The target is plasmid stabilization protein: MNTKTYRLTLTAEMHLKKAVRDTKERWGIAQARQYSAALLAGFQHIAENHEGFNSPHRDDLATGTGFLIHLVEHRYIAFQPYDKDTIIIIGIFHESMDMPNRLKELQHMTMHEIATIQRES

The starting binder is a nanobody, numbered sequentially along its chain: QVKLEESGGGSVQTGGSLRLTCAASGRTISNYDIGWFRQAPGKEREFVSGITGRDGSTGYADSVKGRFTISRDNAKNTVDLQMNSLKPEDTAIYYCAATFLDGDIDLADDYLYWGQGTQVTVSS

Structure prediction before any mutation:
Amino acid sequence: MNTKTYRLTLTAEMHLKKAVRDTKERWGIAQARQYSAALLAGFQHIAENHEGFNSPHRDDLATGTGFLIHLVEHRYIAFQPYDKDTIIIIGIFHESMDMPNRLKELQHMTMHEIATIQRES
Amino acid sequence: QVKLEESGGGSVQTGGSLRLTCAASGRTISNYDIGWFRQAPGKEREFVSGITGRDGSTGYADSVKGRFTISRDNAKNTVDLQMNSLKPEDTAIYYCAATFLDGDIDLADDYLYWGQGTQVTVSS
């Protein structure tokens, strides 16, 4: 029985919503449904497998931030382990974005948003 | 992975009541818009009722106003549709749908996730 799971910060939820809405506007609801399902499956895959990833972390994109990075569906997924069964998704960025600056902007917000998740659980 | 399951369907006589439940698993849906849609044989799927995630605002199709009540239970991760004063015209498969897009709650094309449906049959 798999107990691994993920949660999104408020900021990551906004990123997800924008990515899926942009897909709907450009390509229609059918593509948006496929894309959102693929992203959510990717988050679950990260939650289940991140400790065993053989691929290099993209620490070159995350240096100085403390976040881990994994690529899903042309998006860099920034995440952080929370406890033994849970990761926190902190950002979802198009692979062409300026990642070092985006990750630094998230660093100070992440502690507050994680604390909010703790109170709500 | 958002998985929606409808329950509470069945057969009832005209004037009766049923309570449908949409239960979500995989993710909390407290911030999602939830809609109930129905489809009778040979007809297009139509909006029945919806409840928003952000402020809990509700909407109803004119054909069910005053008879149906939608409610959300965040602790159970469910949304219920209480259906009173049922009519034969309410006979349909009822579907629960969820979305985190900020669209119109009555538009099926704004909904990302769909349950498999539950049959409601109202006899004369």
């Amino acid at each position: 029985m798999n107990t691994k799971t993920y949660r999104l910060t408020l900021t990551a939820e906004m990123h997800l919503k924008k990515a899926v809405r942009d897909t709907k506007e450009r390509w229609g609801i059918a593509q948006a449904r496929q894309y959102s399902a693929a992203l959510l499956a990717g988050f679950q895959h990260i939650a289940e497998n991140h400790e065993g990833f053989n691929s290099p972390h993209r620490d070159d994109l995350a240096t100085g931030t403390g976040f881990l990075i994994h690529l899903v569906e042309h998006r860099y997924i920034a995440f952080q382990p929370y406890d033994k069964d849970t990761i926190i998704i902190i950002g979802i960025f198009h692979e062409s974005m300026d990642m070092p600056n985006r990750l630094k902007e998230l660093q100070h917000m992440t502690m507050h948003e994680i604390a909010t998740i703790q109170r709500e659980s | 992975q958002v998985k929606l399951e409808e329950s509470g369907g069945g057969s009832v006589q005209t004037g009766g009541s049923l309570r449908l439940t949409c239960a979500a698993s995989g993710r909390t849906i407290s911030n999602y818009d939830i809609g109930w849609f129905r489809q009778a044989p040979g007809k297009e799927r139509e909006f029945v009722s919806g409840i928003t995630g952000r402020d809990g605002s509700t909407g109803y199709a004119d054909s069910v106003k005053g008879r149906f009540t939608i409610s959300r239970d965040n602790a159970k991760n469910t949304v219920d549709l209480q259906m009173n004063s049922l009519k034969p015209e309410d006979t349909a498969i009822y579907y629960c749908a969820a979305t985190f897009l900020d669209g119109d709650i009555d538009l099926a094309d704004d909904y990302l996730y769909w349950g498999q449906g539950t049959q409601v049959t109202v006899s004369s």

All structures and binding outcomes here are computed predictions, and experiments might show something different.

The first step is D102->W in the binder's CDR3, where the aspartate lies against target K17 and forms a salt bridge with it. The variant ranks lower than the starting design, which remains the template for further mutations. No reliable binding pose emerges. Tryptophan probably brings more bulk than this spot beside a lysine accommodates.

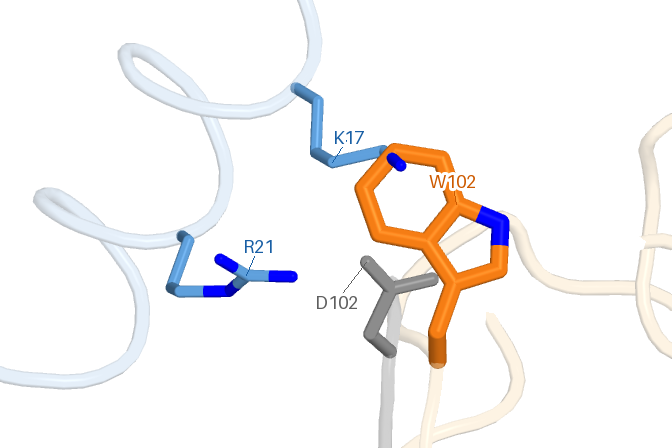
D102->W, overlaid on the earlier design's pose near target K17 and R21, with the old side chain gray, the new one orange and target residues blue. Here and below, any dashes link polar atoms that lie close in one sampled model; the text goes by what most predictions agree on, which may be fewer bonds.

F100->Y alters a CDR3 phenylalanine that rests on target L16, K17 and V20. This design ranks far lower and is dropped. Its placement on the target is uncertain. Since the only addition is a hydroxyl, the ring may occupy a snug, largely nonpolar site with little room for an extra polar atom.

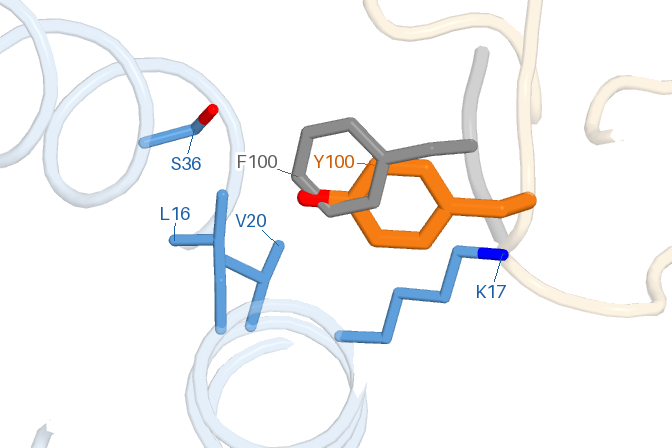
F100->Y with target L16, K17, V20 and S36.

Next comes Y111->T, at a CDR3 residue that makes a backbone hydrogen bond with target R33. The result is a lower rank, and the tyrosine stays. The variant has no well-defined pose. Threonine could in principle make the same backbone bond, so the aromatic ring may matter indirectly, by supporting the shape of the loop.

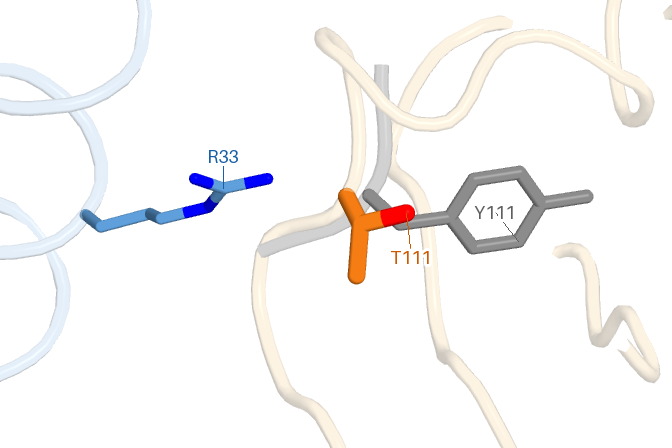
Y111->T, overlaid on the earlier design's pose beside target R33.

I29->Q + S30->M changes two CDR1 residues, neither in steady contact with the target. The pair ranks higher and becomes the template. Binder Q29 now lies along target R7 and L8, hydrogen bonding to the L8 backbone and to E13, while binder M30 settles against target E13, L16 and K17. Binder R27 loses its salt bridge to target E13. The new polar and nonpolar contacts appear to outweigh that loss, though this step cannot divide the credit between the mutations.

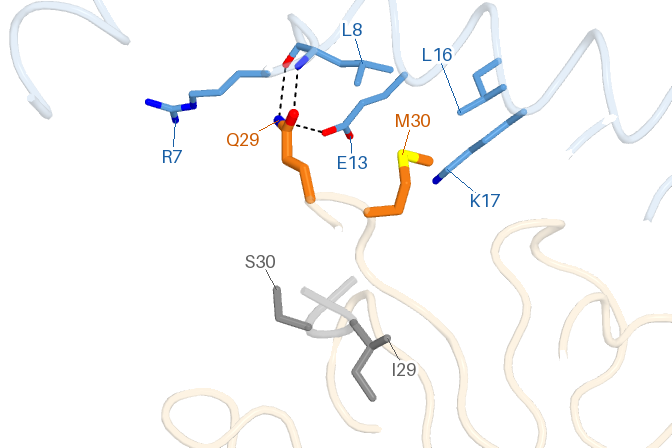
I29->Q + S30->M with target R7, L8, E13, L16 and K17, the old binder overlaid on the new pose.

D109->E lengthens an acidic CDR3 side chain that only grazes target K24 and I29. The rank is essentially unchanged, and the template keeps its aspartate. Glutamate skims the same two residues, suggesting that extra reach finds nothing useful at this edge of the interface.

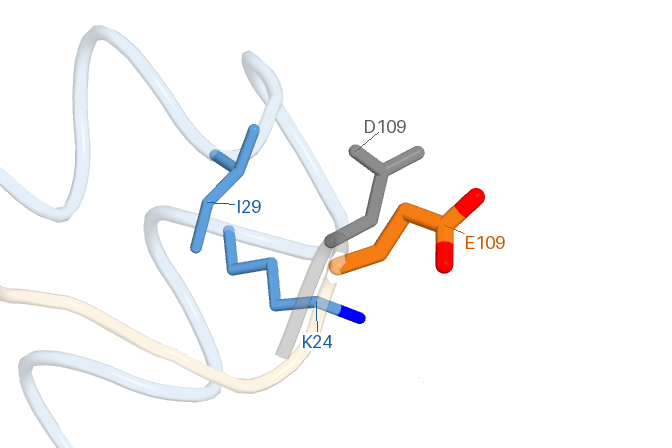
D109->E near target K24 and I29.

In L112->D, the residue replaced is a CDR3 leucine nestled against target V20, A32 and R33. The variant falls far below the template and is set aside. No dependable pose is found. Although a nearby arginine might seem to invite an acid, the leucine covers a mostly nonpolar surface, where a carboxylate would probably give up water with little in return.

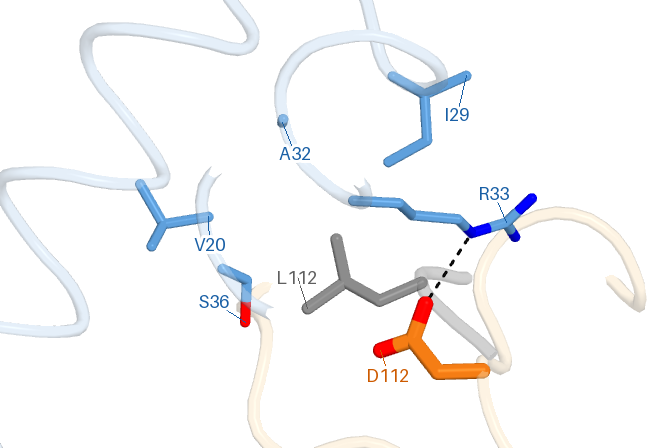
L112->D among target V20, I29, A32, R33 and S36.

R27->N + F100->G combines a mutation in CDR1, where the arginine now just brushes target T5, with removal of the ring that covers target L16, K17 and V20. Together they rank far lower, and neither is kept. The binding mode is unresolved. Emptying position 100 and loosening the loop with glycine is a plausible cause, but the asparagine may contribute too.

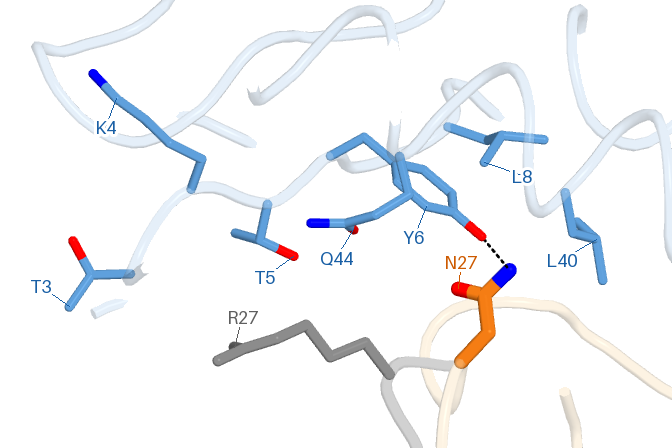
R27->N, one of this step's two mutations, near target T5, Y6, L8 and L40.

D102->E keeps the charge of the binder residue that pairs with target K17 but adds a methylene. It ranks level with the template, which stays as it is. The glutamate has no persistent target contact, so the salt bridge seems dispensable. Exposed ion pairs often contribute little because water competes for both partners.

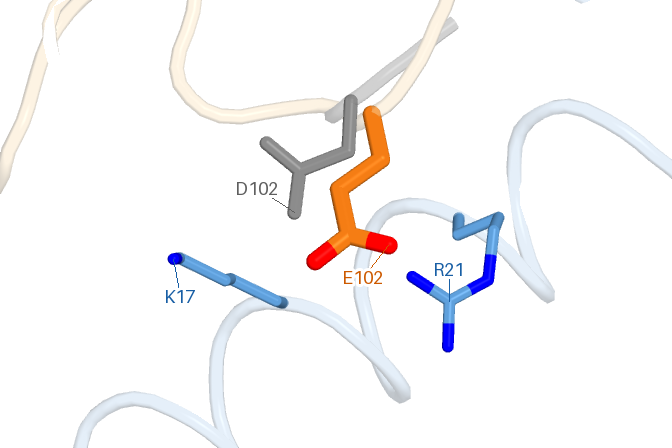
D102->E near target K17 and R21.

The next step, R27->L + F100->Q, replaces the arginine at the fringe of target T5 and the phenylalanine on target L16, K17 and V20. A lower rank follows, leaving the template in place. Binder L27 lightly touches target L40, and Q100 hydrogen bonds to target S36 but loses the ring's contacts. CDR1 also shifts: Q29 leaves target R7 and L8 for Y6, and M30 reaches target L40. One hydrogen bond may be a poor exchange for nonpolar packing, although the two mutations cannot be judged separately.

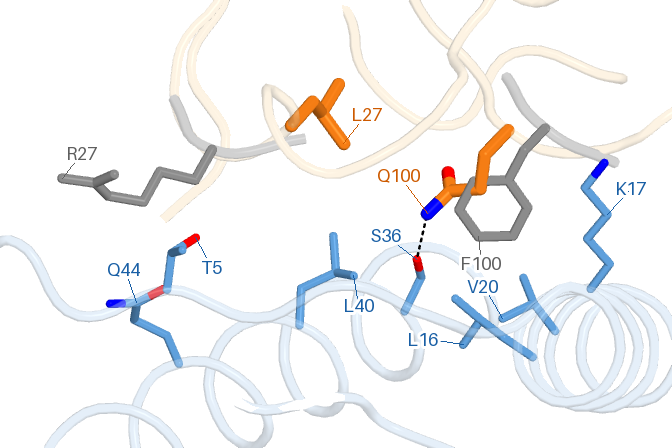
R27->L + F100->Q with target T5, L16, K17, V20, S36 and L40.

D102->Y puts a phenol in place of the aspartate that is salt-bridged to target K17. The design ranks lower and is not carried forward. Tyrosine both lies against that lysine and hydrogen bonds to it, and binder R27 gains a hydrogen bond to target T5, so the contacts do not explain the decline. With tryptophan also unfavorable and glutamate tolerated, the position seems to prefer an acid to a large ring.

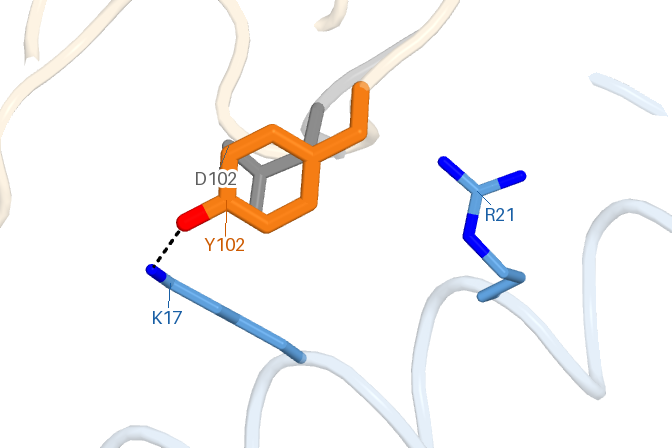
D102->Y beside target K17 and R21.

Y32->Q exchanges a CDR1 tyrosine that has only glancing contact with target L40. The ranking hardly moves, and the tyrosine is retained. Glutamine finds no steady partner, and binder M30 slips off target K17. Neither lost contact appears to count for much.

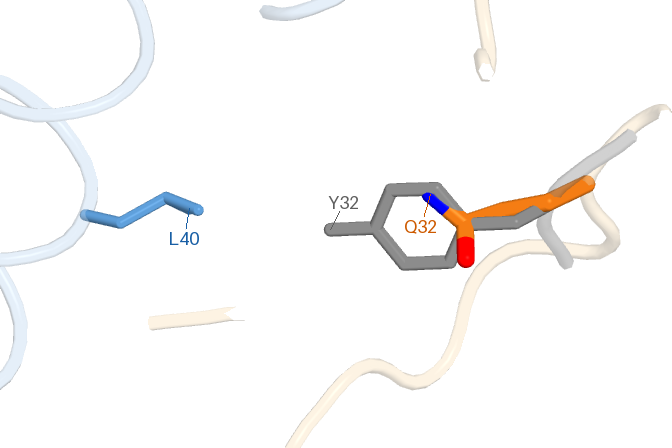
Y32->Q near target L40.

Y113->F removes the hydroxyl from a CDR3 tyrosine that hydrogen bonds to target S36. This variant ranks higher and takes over as the template. The phenylalanine rests against target L40, and binder A108 gains a backbone hydrogen bond with target R33. Freed from having to satisfy a hydroxyl, the ring can probably sit better on the nonpolar part of this helical surface.

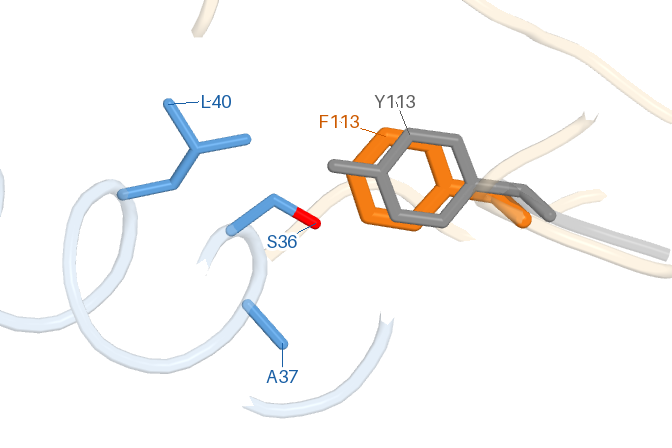
Y113->F with target S36, A37 and L40.

With D110->G, CDR3 gives up the side chain that forms a salt bridge to target K24. The rank stays about the same, and the mutation is not adopted. Glycine makes only faint contact with target K24 and I29, while binder D109 picks up a backbone hydrogen bond with that lysine. The bridge from binder D102 to target K17 also disappears. The new bond may compensate in part, but neither ion pair looks essential.

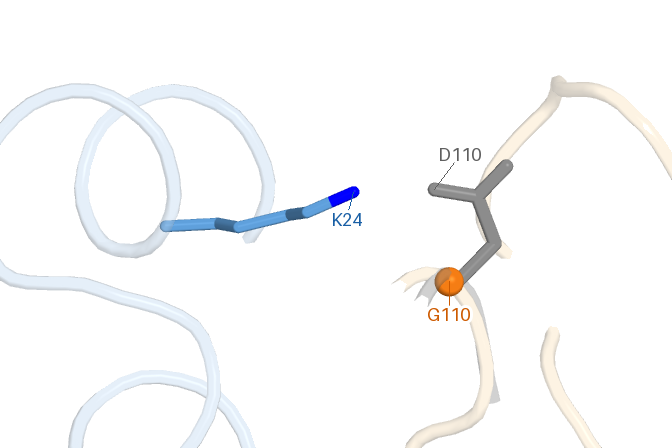
D110->G beside target K24.

R27->H + F100->I replaces an arginine that by now has no stable target contact and the ring that spans target L16, K17, V20 and S36. The combination ranks below the template and is discarded. Binder H27 hydrogen bonds to target T5 and makes a backbone hydrogen bond with target Y6. Binder I100 keeps target L16 and K17 but loses V20 and S36. A shorter, branched side chain may cover too little of the site despite being hydrophobic, though the histidine's share in the result is unknown.

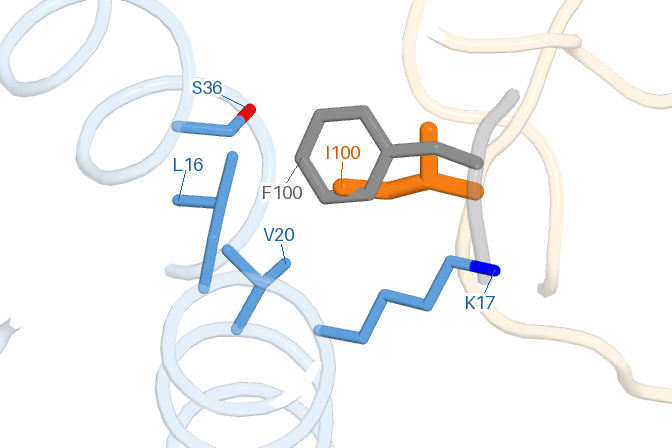
F100->I, one of this step's two mutations, with target L16, K17, V20 and S36.

R27->I changes the same unengaged CDR1 arginine on its own. The rank rises, making this the new template. Isoleucine itself only brushes target L40, but its neighbors gain contacts: binder Q29 hydrogen bonds to target T5 and lies against Y6, and binder M30 meets target L8. The benefit is probably indirect, with CDR1 seating better along the target's strand.

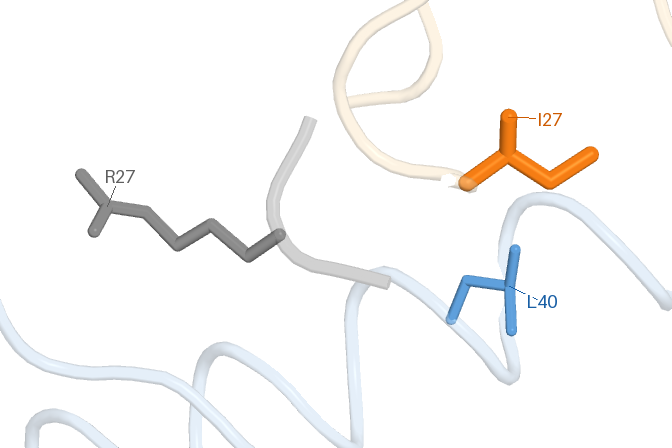
R27->I near target L40, the old binder overlaid on the new pose.

F100->E introduces a charge where the binder's ring contacts target L16, V20 and S36. It ranks far lower, so the phenylalanine stays. Glutamate hydrogen bonds to target S36 but loses the nonpolar contacts. Binder L112 and F113 gain contacts around target I29 and R33, while binder Q29 loses target T5 and Y6, and binder A108 loses its bond to target R33. A carboxylate likely suits this hydrophobic patch poorly, and the disturbance seems to spread across both loops.

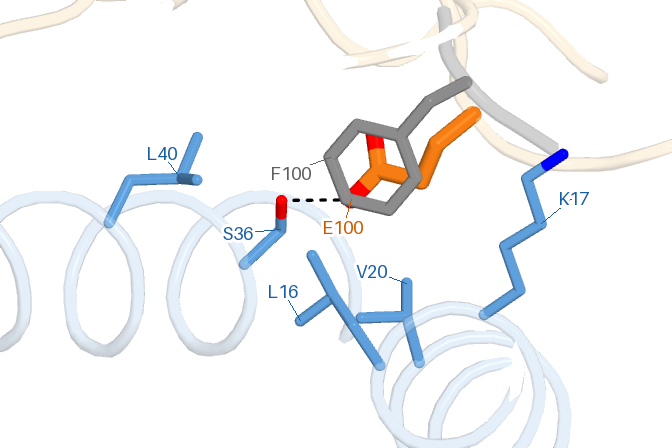
F100->E among target L16, K17, V20, S36 and L40.

N31->E alters a CDR1 residue that makes a backbone hydrogen bond with target E13. No real change in rank results, and the template keeps asparagine. The bond survives, although the new carboxylate sits close to the like-charged target glutamate. A main-chain interaction can tolerate a different side chain, and solvent may screen the repulsion.

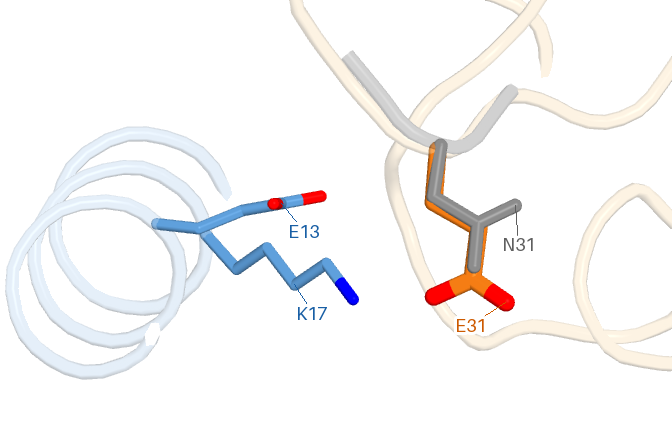
N31->E near target E13 and K17.

Q29->I restores the binder's original residue in place of the glutamine that hydrogen bonds to target T5 and lies against Y6. The reversion ranks far lower and is rejected. Isoleucine makes no lasting contact, and binder M30 loses target L8 and L16, although binder V2 now touches target L40. This isolates the value of glutamine in the present template, where it appears to fasten CDR1 to the strand and hold the methionine in place.

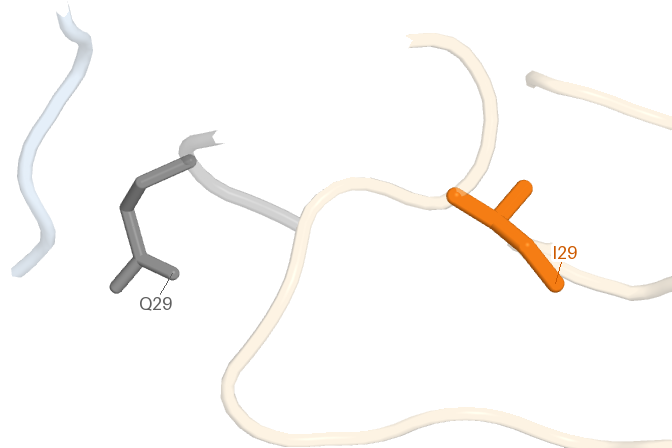
Q29->I, with the old binder overlaid on the new pose and no target residue close enough to be drawn.

The best design carries R27->I + I29->Q + S30->M + Y113->F and ranks far higher than the start, with a confidently predicted interface. Its sequence is: QVKLEESGGGSVQTGGSLRLTCAASGITQMNYDIGWFRQAPGKEREFVSGITGRDGSTGYADSVKGRFTISRDNAKNTVDLQMNSLKPEDTAIYYCAATFLDGDIDLADDYLFWGQGTQVTVSS

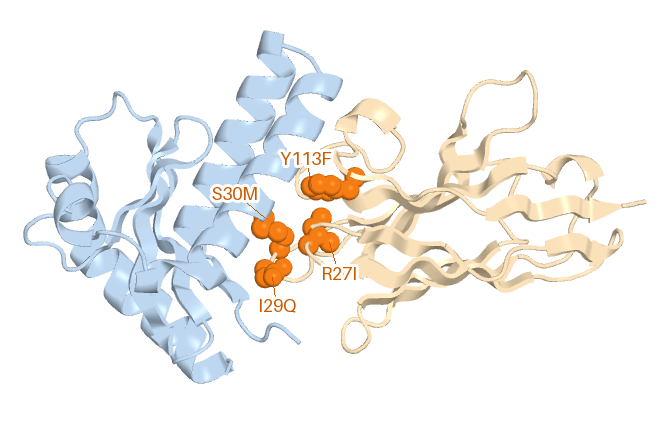
The final complex, with the target pale blue, the binder pale orange and side chains that differ from the start shown as orange spheres.

On this target, the predictions favor nonpolar coverage of the helical surface by CDR3. Binder F100 covers target L16, V20 and S36, binder L112 sits on target V20, A32 and R33, and binder F113 meets target S36, A37 and L40. Phenylalanine is preferred to tyrosine at both 100 and 113, and every design lacking F100 ranks below its template. Binder Y111, which makes a backbone bond with target R33, is better left aromatic than changed to threonine. Binder L101 also contacts target V20 and R21, but its importance is untested.

In CDR1, the predictions favor glutamine at 29 for hydrogen bonding to the target's strand, and isoleucine over arginine at 27. Binder M30 adds nonpolar contact with target L8 and L16, though its own contribution is never isolated. Binder positions 31, 32, 109 and 110 tolerate the substitutions tried, and the salt bridges to target K17 and K24 appear optional. The changes to avoid are acids at 100 or 112, large aromatic rings at 102, and any exchange of the central nonpolar packing for a lone hydrogen bond.